User: The target is the polyketide cyclase / dehydrase and lipid transport protein from Enhygromyxa salina.

Target sequence: MAKVFSTRVDIAASAERVWKILADLEGYSAWNPFTPRIETTFVVGDPIVLHVSFDGAKPRRQVEILRSWAPGEQLCWGMTIGPAWLFRAERVQRVEVLGDQRCRYVSEDAFAGALSPVVELLYGGKVQRGFDALGAALKRRAESGAAQRTIAR

Starting minibinder: SPSRRLERRLEEAIKGFSSEDREAIKQFLELVREDAKDDPDNPEEVLRKMVRLIEDYIKRQRRR

Backbone model:
């Protein structure tokens, strides 16, 4: 049975602007509190290296497999521990268009396999908090640079 | 120590896995131990749950 961790954040900016921020990996260290650094070849099936910070701790290197790199549509990567029946995780990020200057960022991570209850127990809260922190930071960055300067002050 | 006893159970439970899979599981265990230094949850309880889940799955595989 899969468990899904998710965050949904309404952003007062265009989906295009949010996608530009999400696709700009070089800029992550300036805003992204959960994964301040990501390294990828952008080739589906290649490793993707995530530097993950749980609750503000020093980032730790985590290697996953890139499943999709399609700004404007979705970003997706996943990992396994041991054989696929033992543990799998897959993270999907997408943006829903709500209007010209309104969108919704969605991040979901699905855990599956025999060890999923253990991984959920140990890391589920940290992942959820990390997703929420990332979503809030993305919102702040997208809204401060969207040429709507009435709120940034 | 109880932690060493559980580790021996884990090694026995995953004995039939590939060397790559055993290494991945051991690396995950090391991350769990490091994370437990900052977490009120007992790392021995996590290890115990891991071992039980793996043993149960293997038993179901044999009966099918």
């Amino acid at each position: 049975m899969a468990k899904v961790f998710s965050t949904r954040v309404d952003i007062a900016a265009s989906a295009e602007r949010v996608w530009k921020i999400l696709a700009d990996l070089e800029g992550y260290s300036a805003w992204n509190p959960f994964t301040p650094r990501i390294e990828t070849t952008f080739v589906v099936g290649d490793p993707i290296v995530l530097h993950v910070s749980f609750d503000g701790a020093k980032p730790r290197r985590q290697v996953e497999i890139l499943r999709s790199w399609a700004p404007g549509e979705q970003l997706c990567w996943g990992m396994t521990i041991g054989p696929a029946w033992l543990f799998r995780a897959e993270r999907v990020q997408r943006v829903e268009v709500l209007g010209d200057q309104r969108c919704r960022y969605v991040s979901e991570d699905a855990f599956a396999g025999a060890l999923s209850p253990v991984v959920e127990l140990l890391y589920g809260g940290k992942v959820q908090r990390g997703f929420d922190a990332l979503g809030a930071a993305l919102k702040r960055r997208a809204e401060s640079g969207a040429a709507q300067r009435t709120i940034a002050r | 120590s109880p932690s060493r006893r559980l580790e021996r159970r884990l090694e026995e439970a995953i004995k039939g896995f590939s060397s790559e899979d055993r290494e991945a599981i051991k690396q995950f265990l090391e991350l769990v131990r490091e994370d437990a230094k900052d977490d009120p949850d007992n790392p021995e309880e996590v290890l115990r749950k891991m071992v039980r889940l793996i043993e149960d799955y293997i038993k179901r595989q044999r009966r099918r």

All structures and binding outcomes here are computed, not measured.

Does the binder substitution Phe17His help or hurt?

Advisor: Neither, as predicted, so Phe17 stays. This loop residue lies against the target's Pro83 and Trp85. Histidine keeps only Trp85, which may be enough.

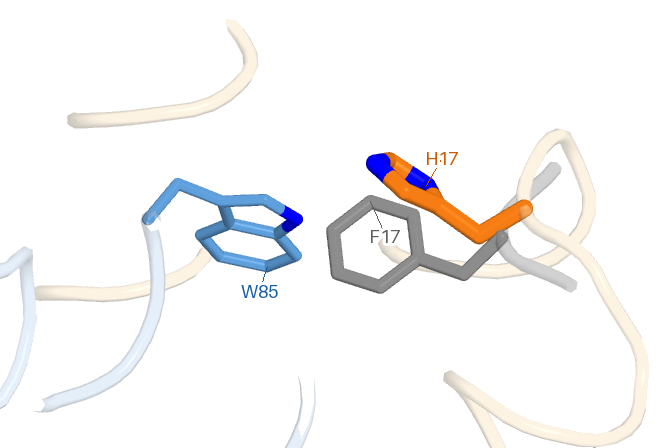
Phe17His beside the target's Trp85, with the old side chain gray, the new one orange and target residues blue. These views use one predicted model apiece and draw its polar contacts as dashes; the discussion ignores those that don't recur across predictions.

User: What's the likely effect of Leu31His?

Advisor: Likely a gain in binding, and this mutant becomes the reference. In helix 2, leucine only grazes the target's Arg60 and Tyr123. Histidine settles against that arginine, whose flat, charged end may suit a polar ring.

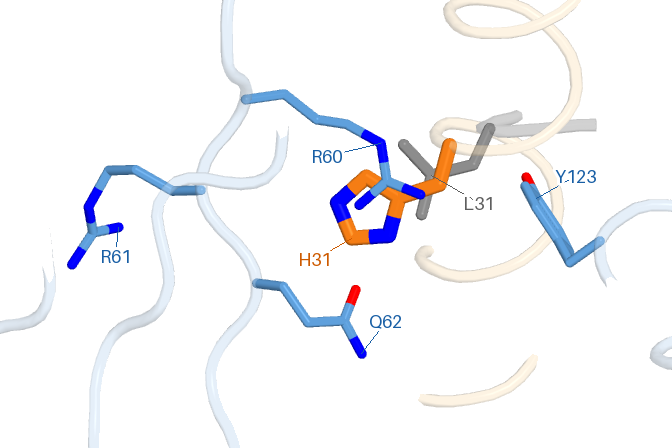
Leu31His with the target's Arg60 and Tyr123.

User: Is Asp35Glu with Ile54Leu a gain, a loss or neutral?

Advisor: A predicted gain, and both are carried forward. In helix 2, the longer Glu35 keeps the salt bridge to the target's Arg60 and the hydrogen bond to Tyr123, but leaves its Phe54 and Lys126. In helix 3, Leu54 trades the target's Leu86 for Trp85 and Leu115. The binder shifts, and its Asp21 gains a hydrogen bond to Trp85. Neither substitution can be credited alone.

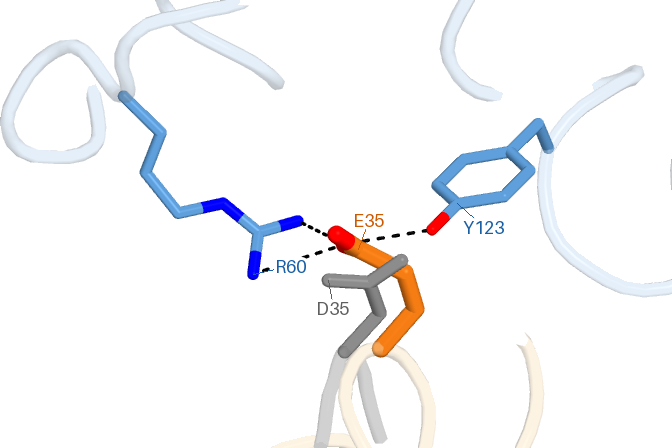
Asp35Glu with the target's Arg60 and Tyr123.

User: Do Phe28Glu and Val46Lys help or hurt?

Advisor: They are predicted to hurt badly, leaving no reliable binding arrangement. Phe28, in helix 2, nestles among the target's Ile81, Phe87, Leu115, Val118 and Val119, while Val46, in helix 3, meets Leu122. Burying charges against these greasy residues is probably costly.

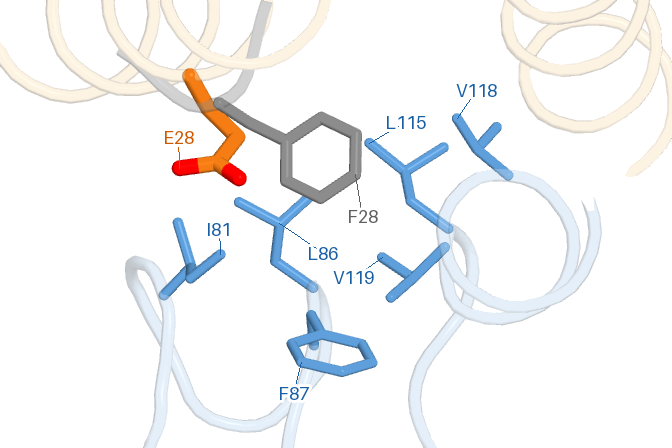
Phe28Glu among the target's Ile81, Phe87, Leu115, Val118 and Val119.

User: What should I expect from Leu54Tyr?

Advisor: Likely a large loss in binding, with no dependable pose. Leucine fits against the target's Trp85 and Leu115, where a rigid ring and hydroxyl may not find room.

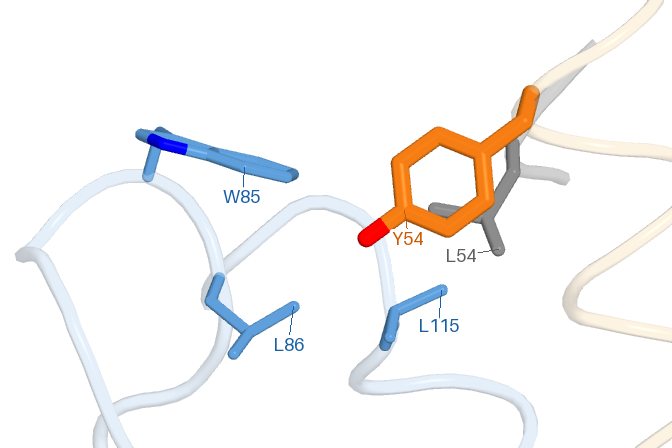
Leu54Tyr with the target's Trp85, Leu86 and Leu115.

User: How would you label Ile25Tyr?

Advisor: A large predicted loss. Ile25, in helix 2, rests on the target's Trp85. With tyrosine the binder has no convincing placement, perhaps because of crowding.

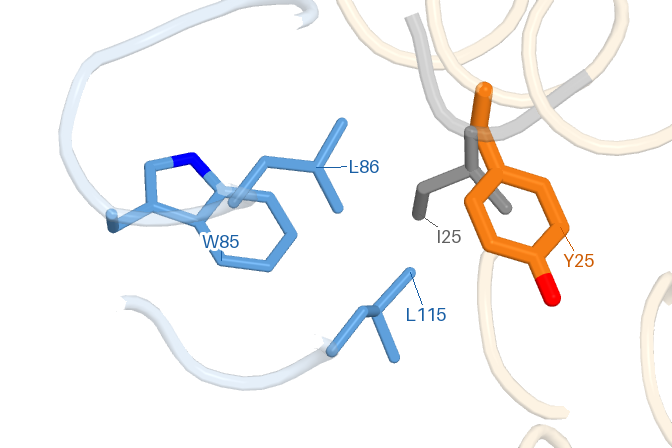
Ile25Tyr with the target's Trp85, Leu86 and Leu115.

User: Does Phe17Tyr help or hurt?

Advisor: It hurts, according to the prediction. The ring still meets the target's Trp85, but the binder's Asp21 loses its hydrogen bond there and Phe28 loses Val118. Other contacts form, so the cause is unclear.

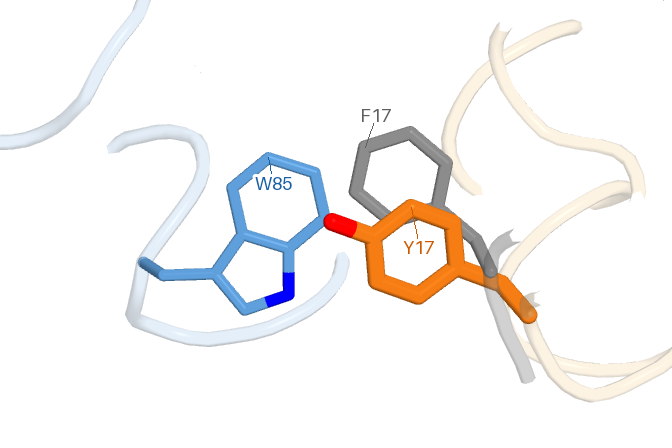
Phe17Tyr beside the target's Trp85.

User: What's the likely effect of Ile25Val with Met50Gln?

Advisor: Likely a large loss. The shorter Val25 hardly reaches the target's Trp85, and in helix 3 the polar Gln50 meets Val118 where methionine met Leu115. Either could weaken the hydrophobic packing.

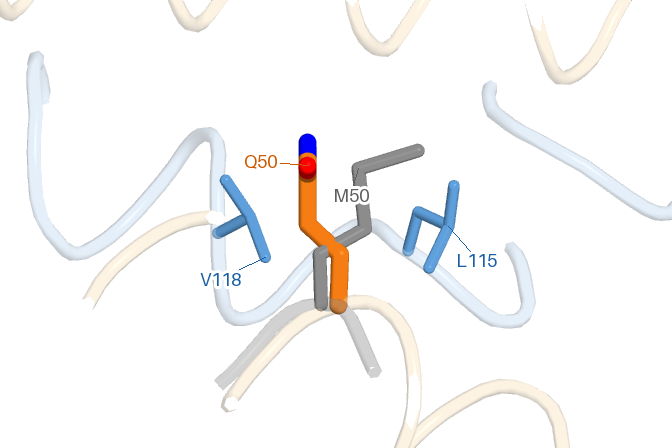
Met50Gln with the target's Leu115 and Val118.

User: Is Asp21Phe a gain, a loss or neutral?

Advisor: A large computed loss. At this helix 2 position, phenylalanine touches the target's Trp85 but cannot hydrogen-bond to it. The binder's Phe17 and Ile25 also lose that tryptophan, suggesting the ring displaces them.

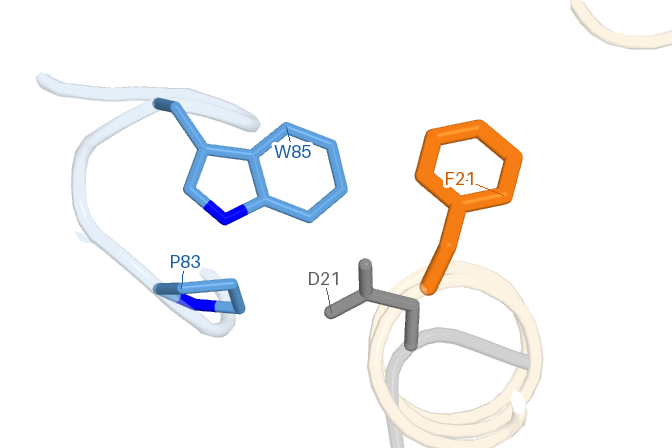
Asp21Phe with the target's Pro83 and Trp85.

User: Does Asp21Tyr help or hurt?

Advisor: It is expected to hurt badly, and no trustworthy pose emerges. Tyrosine can form hydrogen bonds, but is probably too large to replace aspartate against the target's Trp85.

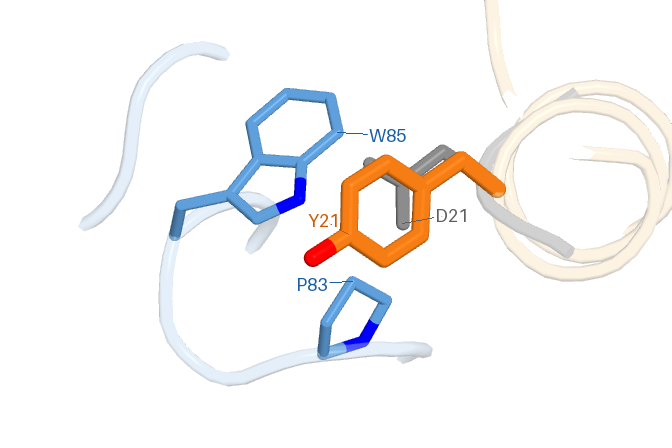
Asp21Tyr with the target's Pro83 and Trp85.

User: What is Tyr57Ala likely to do?

Advisor: Likely weaken binding. Tyr57, in helix 3, spans the target's Trp85 and Ala114, while alanine reaches only Trp85. The binder shifts and its Asp21 hydrogen bond goes, so side-chain reach may steady this end.

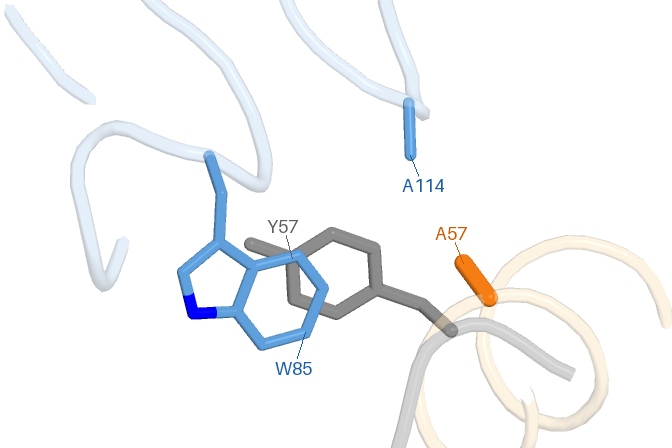
Tyr57Ala with the target's Trp85 and Ala114.

User: How would you label Phe28Tyr with Lys49Trp?

Advisor: A large predicted loss. Tyr28 loses the target's Phe87 and Val118, while Trp49, in helix 3, adds Val118 to lysine's contacts with Pro117 and Leu121. A hydroxyl in the hydrophobic patch is a plausible culprit, but the tryptophan could also contribute.

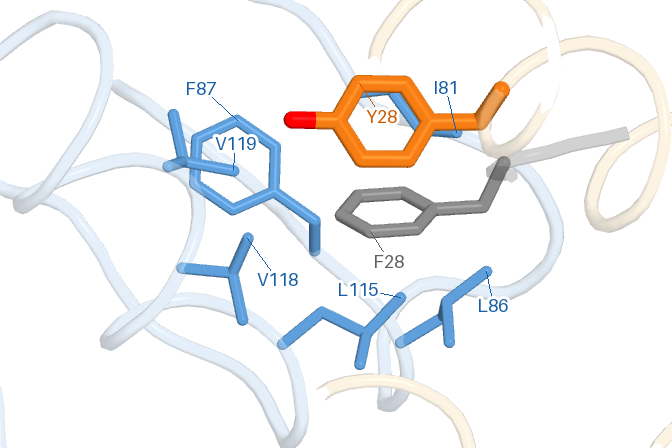
Phe28Tyr among the target's Ile81, Phe87, Leu115, Val118 and Val119.

User: Do Asp21Gln and Tyr57Asp help or hurt?

Advisor: They hurt badly in the prediction, which finds no reliable pose. Both original residues touch the target's Trp85. Glutamine may be too long for aspartate's hydrogen bond, and Asp57 too short to reach the target's Ala114.

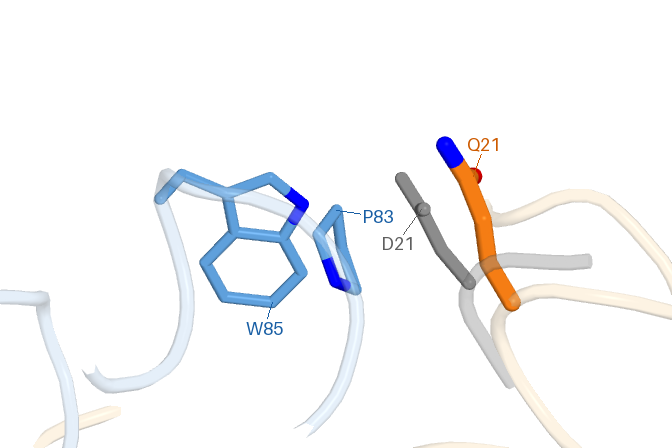
Asp21Gln with the target's Pro83 and Trp85.

User: What's the likely effect of Glu30Arg with Asn42Met?

Advisor: Likely a gain, making this the reference. Neither residue at position 30, in helix 2, holds a lasting target contact. Nor does Asn42 in helix 3, but methionine reaches the target's Leu121 and Leu122. That added hydrophobic contact may explain the gain, though it is not tested alone.

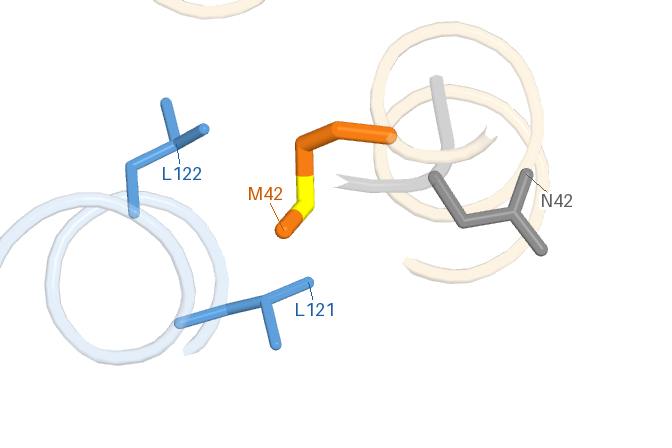
Asn42Met with the target's Leu121 and Leu122.

User: Is Val32Ala a gain, a loss or neutral?

Advisor: A predicted gain, and it joins the reference. In helix 2, valine presses on the target's Val118 and Leu122, which alanine only brushes. The contacts don't explain the improvement, though alanine generally favors helices more than valine does.

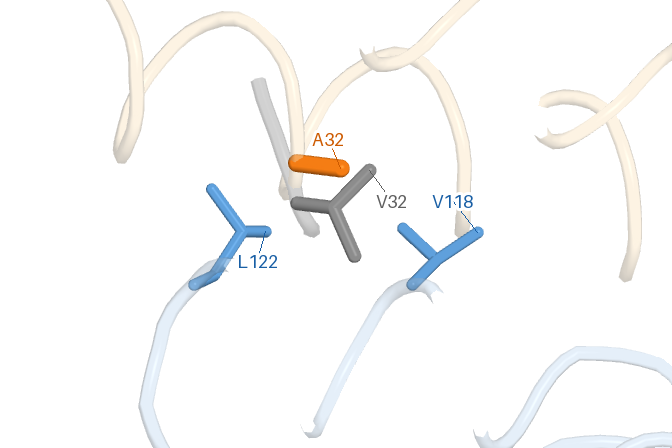
Val32Ala with the target's Val118 and Leu122.

User: Do Tyr57Glu and Arg60Lys in the binder help or hurt?

Advisor: Neither, as modelled, so the reference stands. Glu57 keeps tyrosine's contacts with the target's Trp85 and Ala114, suggesting a ring is not essential. The binder's position 60, in helix 3, has no persistent target contact either way.

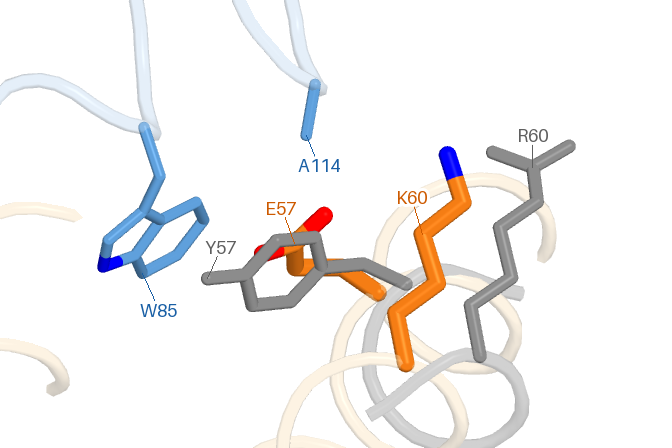
The Tyr57Glu and Arg60Lys mutant near the target's Trp85 and Ala114.

User: What should I expect from Glu35Trp with Leu54Trp?

Advisor: Likely a large loss. Trp35 touches more of the target and hydrogen-bonds to Arg60 through a backbone group, but gives up the salt bridge and the Tyr123 hydrogen bond. Trp54 adds the target's Leu86 and Ala114, while the binder's Tyr57 loses Trp85 and Ala114. Lost polar pairing and crowding could both matter.

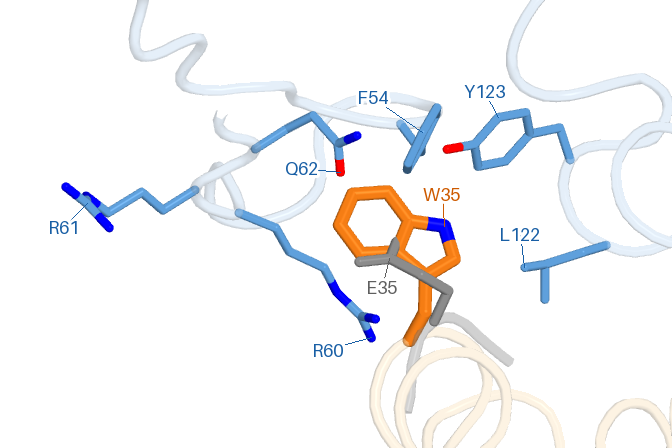
Glu35Trp with the target's Phe54, Arg60, Leu122 and Tyr123.

User: How would you label Arg52Lys with Tyr57Glu?

Advisor: Predicted neutral, so neither is kept. Position 52, in helix 3, stays largely clear of the target, and Glu57 again reaches the target's Trp85 and Ala114.

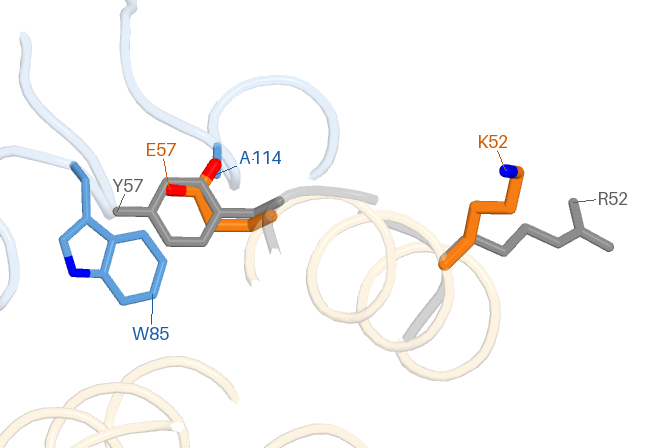
The Arg52Lys and Tyr57Glu mutant near the target's Trp85 and Ala114.

User: Which design is best overall, and what does this target want?

Advisor: The best carries Glu30Arg, Leu31His, Val32Ala, Asp35Glu, Asn42Met and Ile54Leu. It is predicted to bind far better than the starting design, with a confidently modelled interface.

Final sequence: SPSRRLERRLEEAIKGFSSEDREAIKQFLRHAREEAKDDPDMPEEVLRKMVRLLEDYIKRQRRR

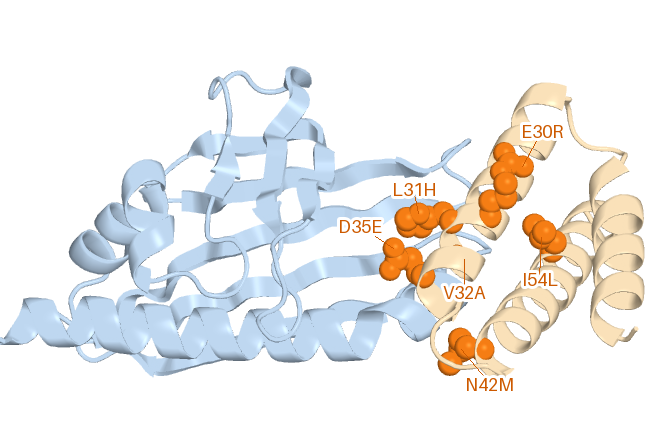
The final complex, with the target pale blue, the binder pale orange and substituted side chains as orange spheres.

The predictions favor a closely fitted hydrophobic face. The binder's Phe28 sits among the target's Ile81, Phe87, Leu115, Val118 and Val119. Its Met50, Leu53 and Leu54 cover the target's Leu115, Ile25 lies on the Trp85 and Leu86 loop, and Met42 and Val46 extend the face to Leu121 and Leu122.

At the edges, they favor an acid at binder position 35, paired with the target's Arg60 and Tyr123, and a small residue at 32. Histidine is preferred to leucine at 31, although its contact does not persist in the final model. Near the target's Trp85, they favor phenylalanine over tyrosine at 17, the compact aspartate at 21, and a side chain at 57 long enough to reach Ala114, whether tyrosine or glutamate.

They disfavor aromatic rings at binder positions 21, 25 and 54. Mutants with polar or charged groups at 28, 46 or 50 also fare badly in the predictions, though each carries two substitutions, so the individual costs remain uncertain.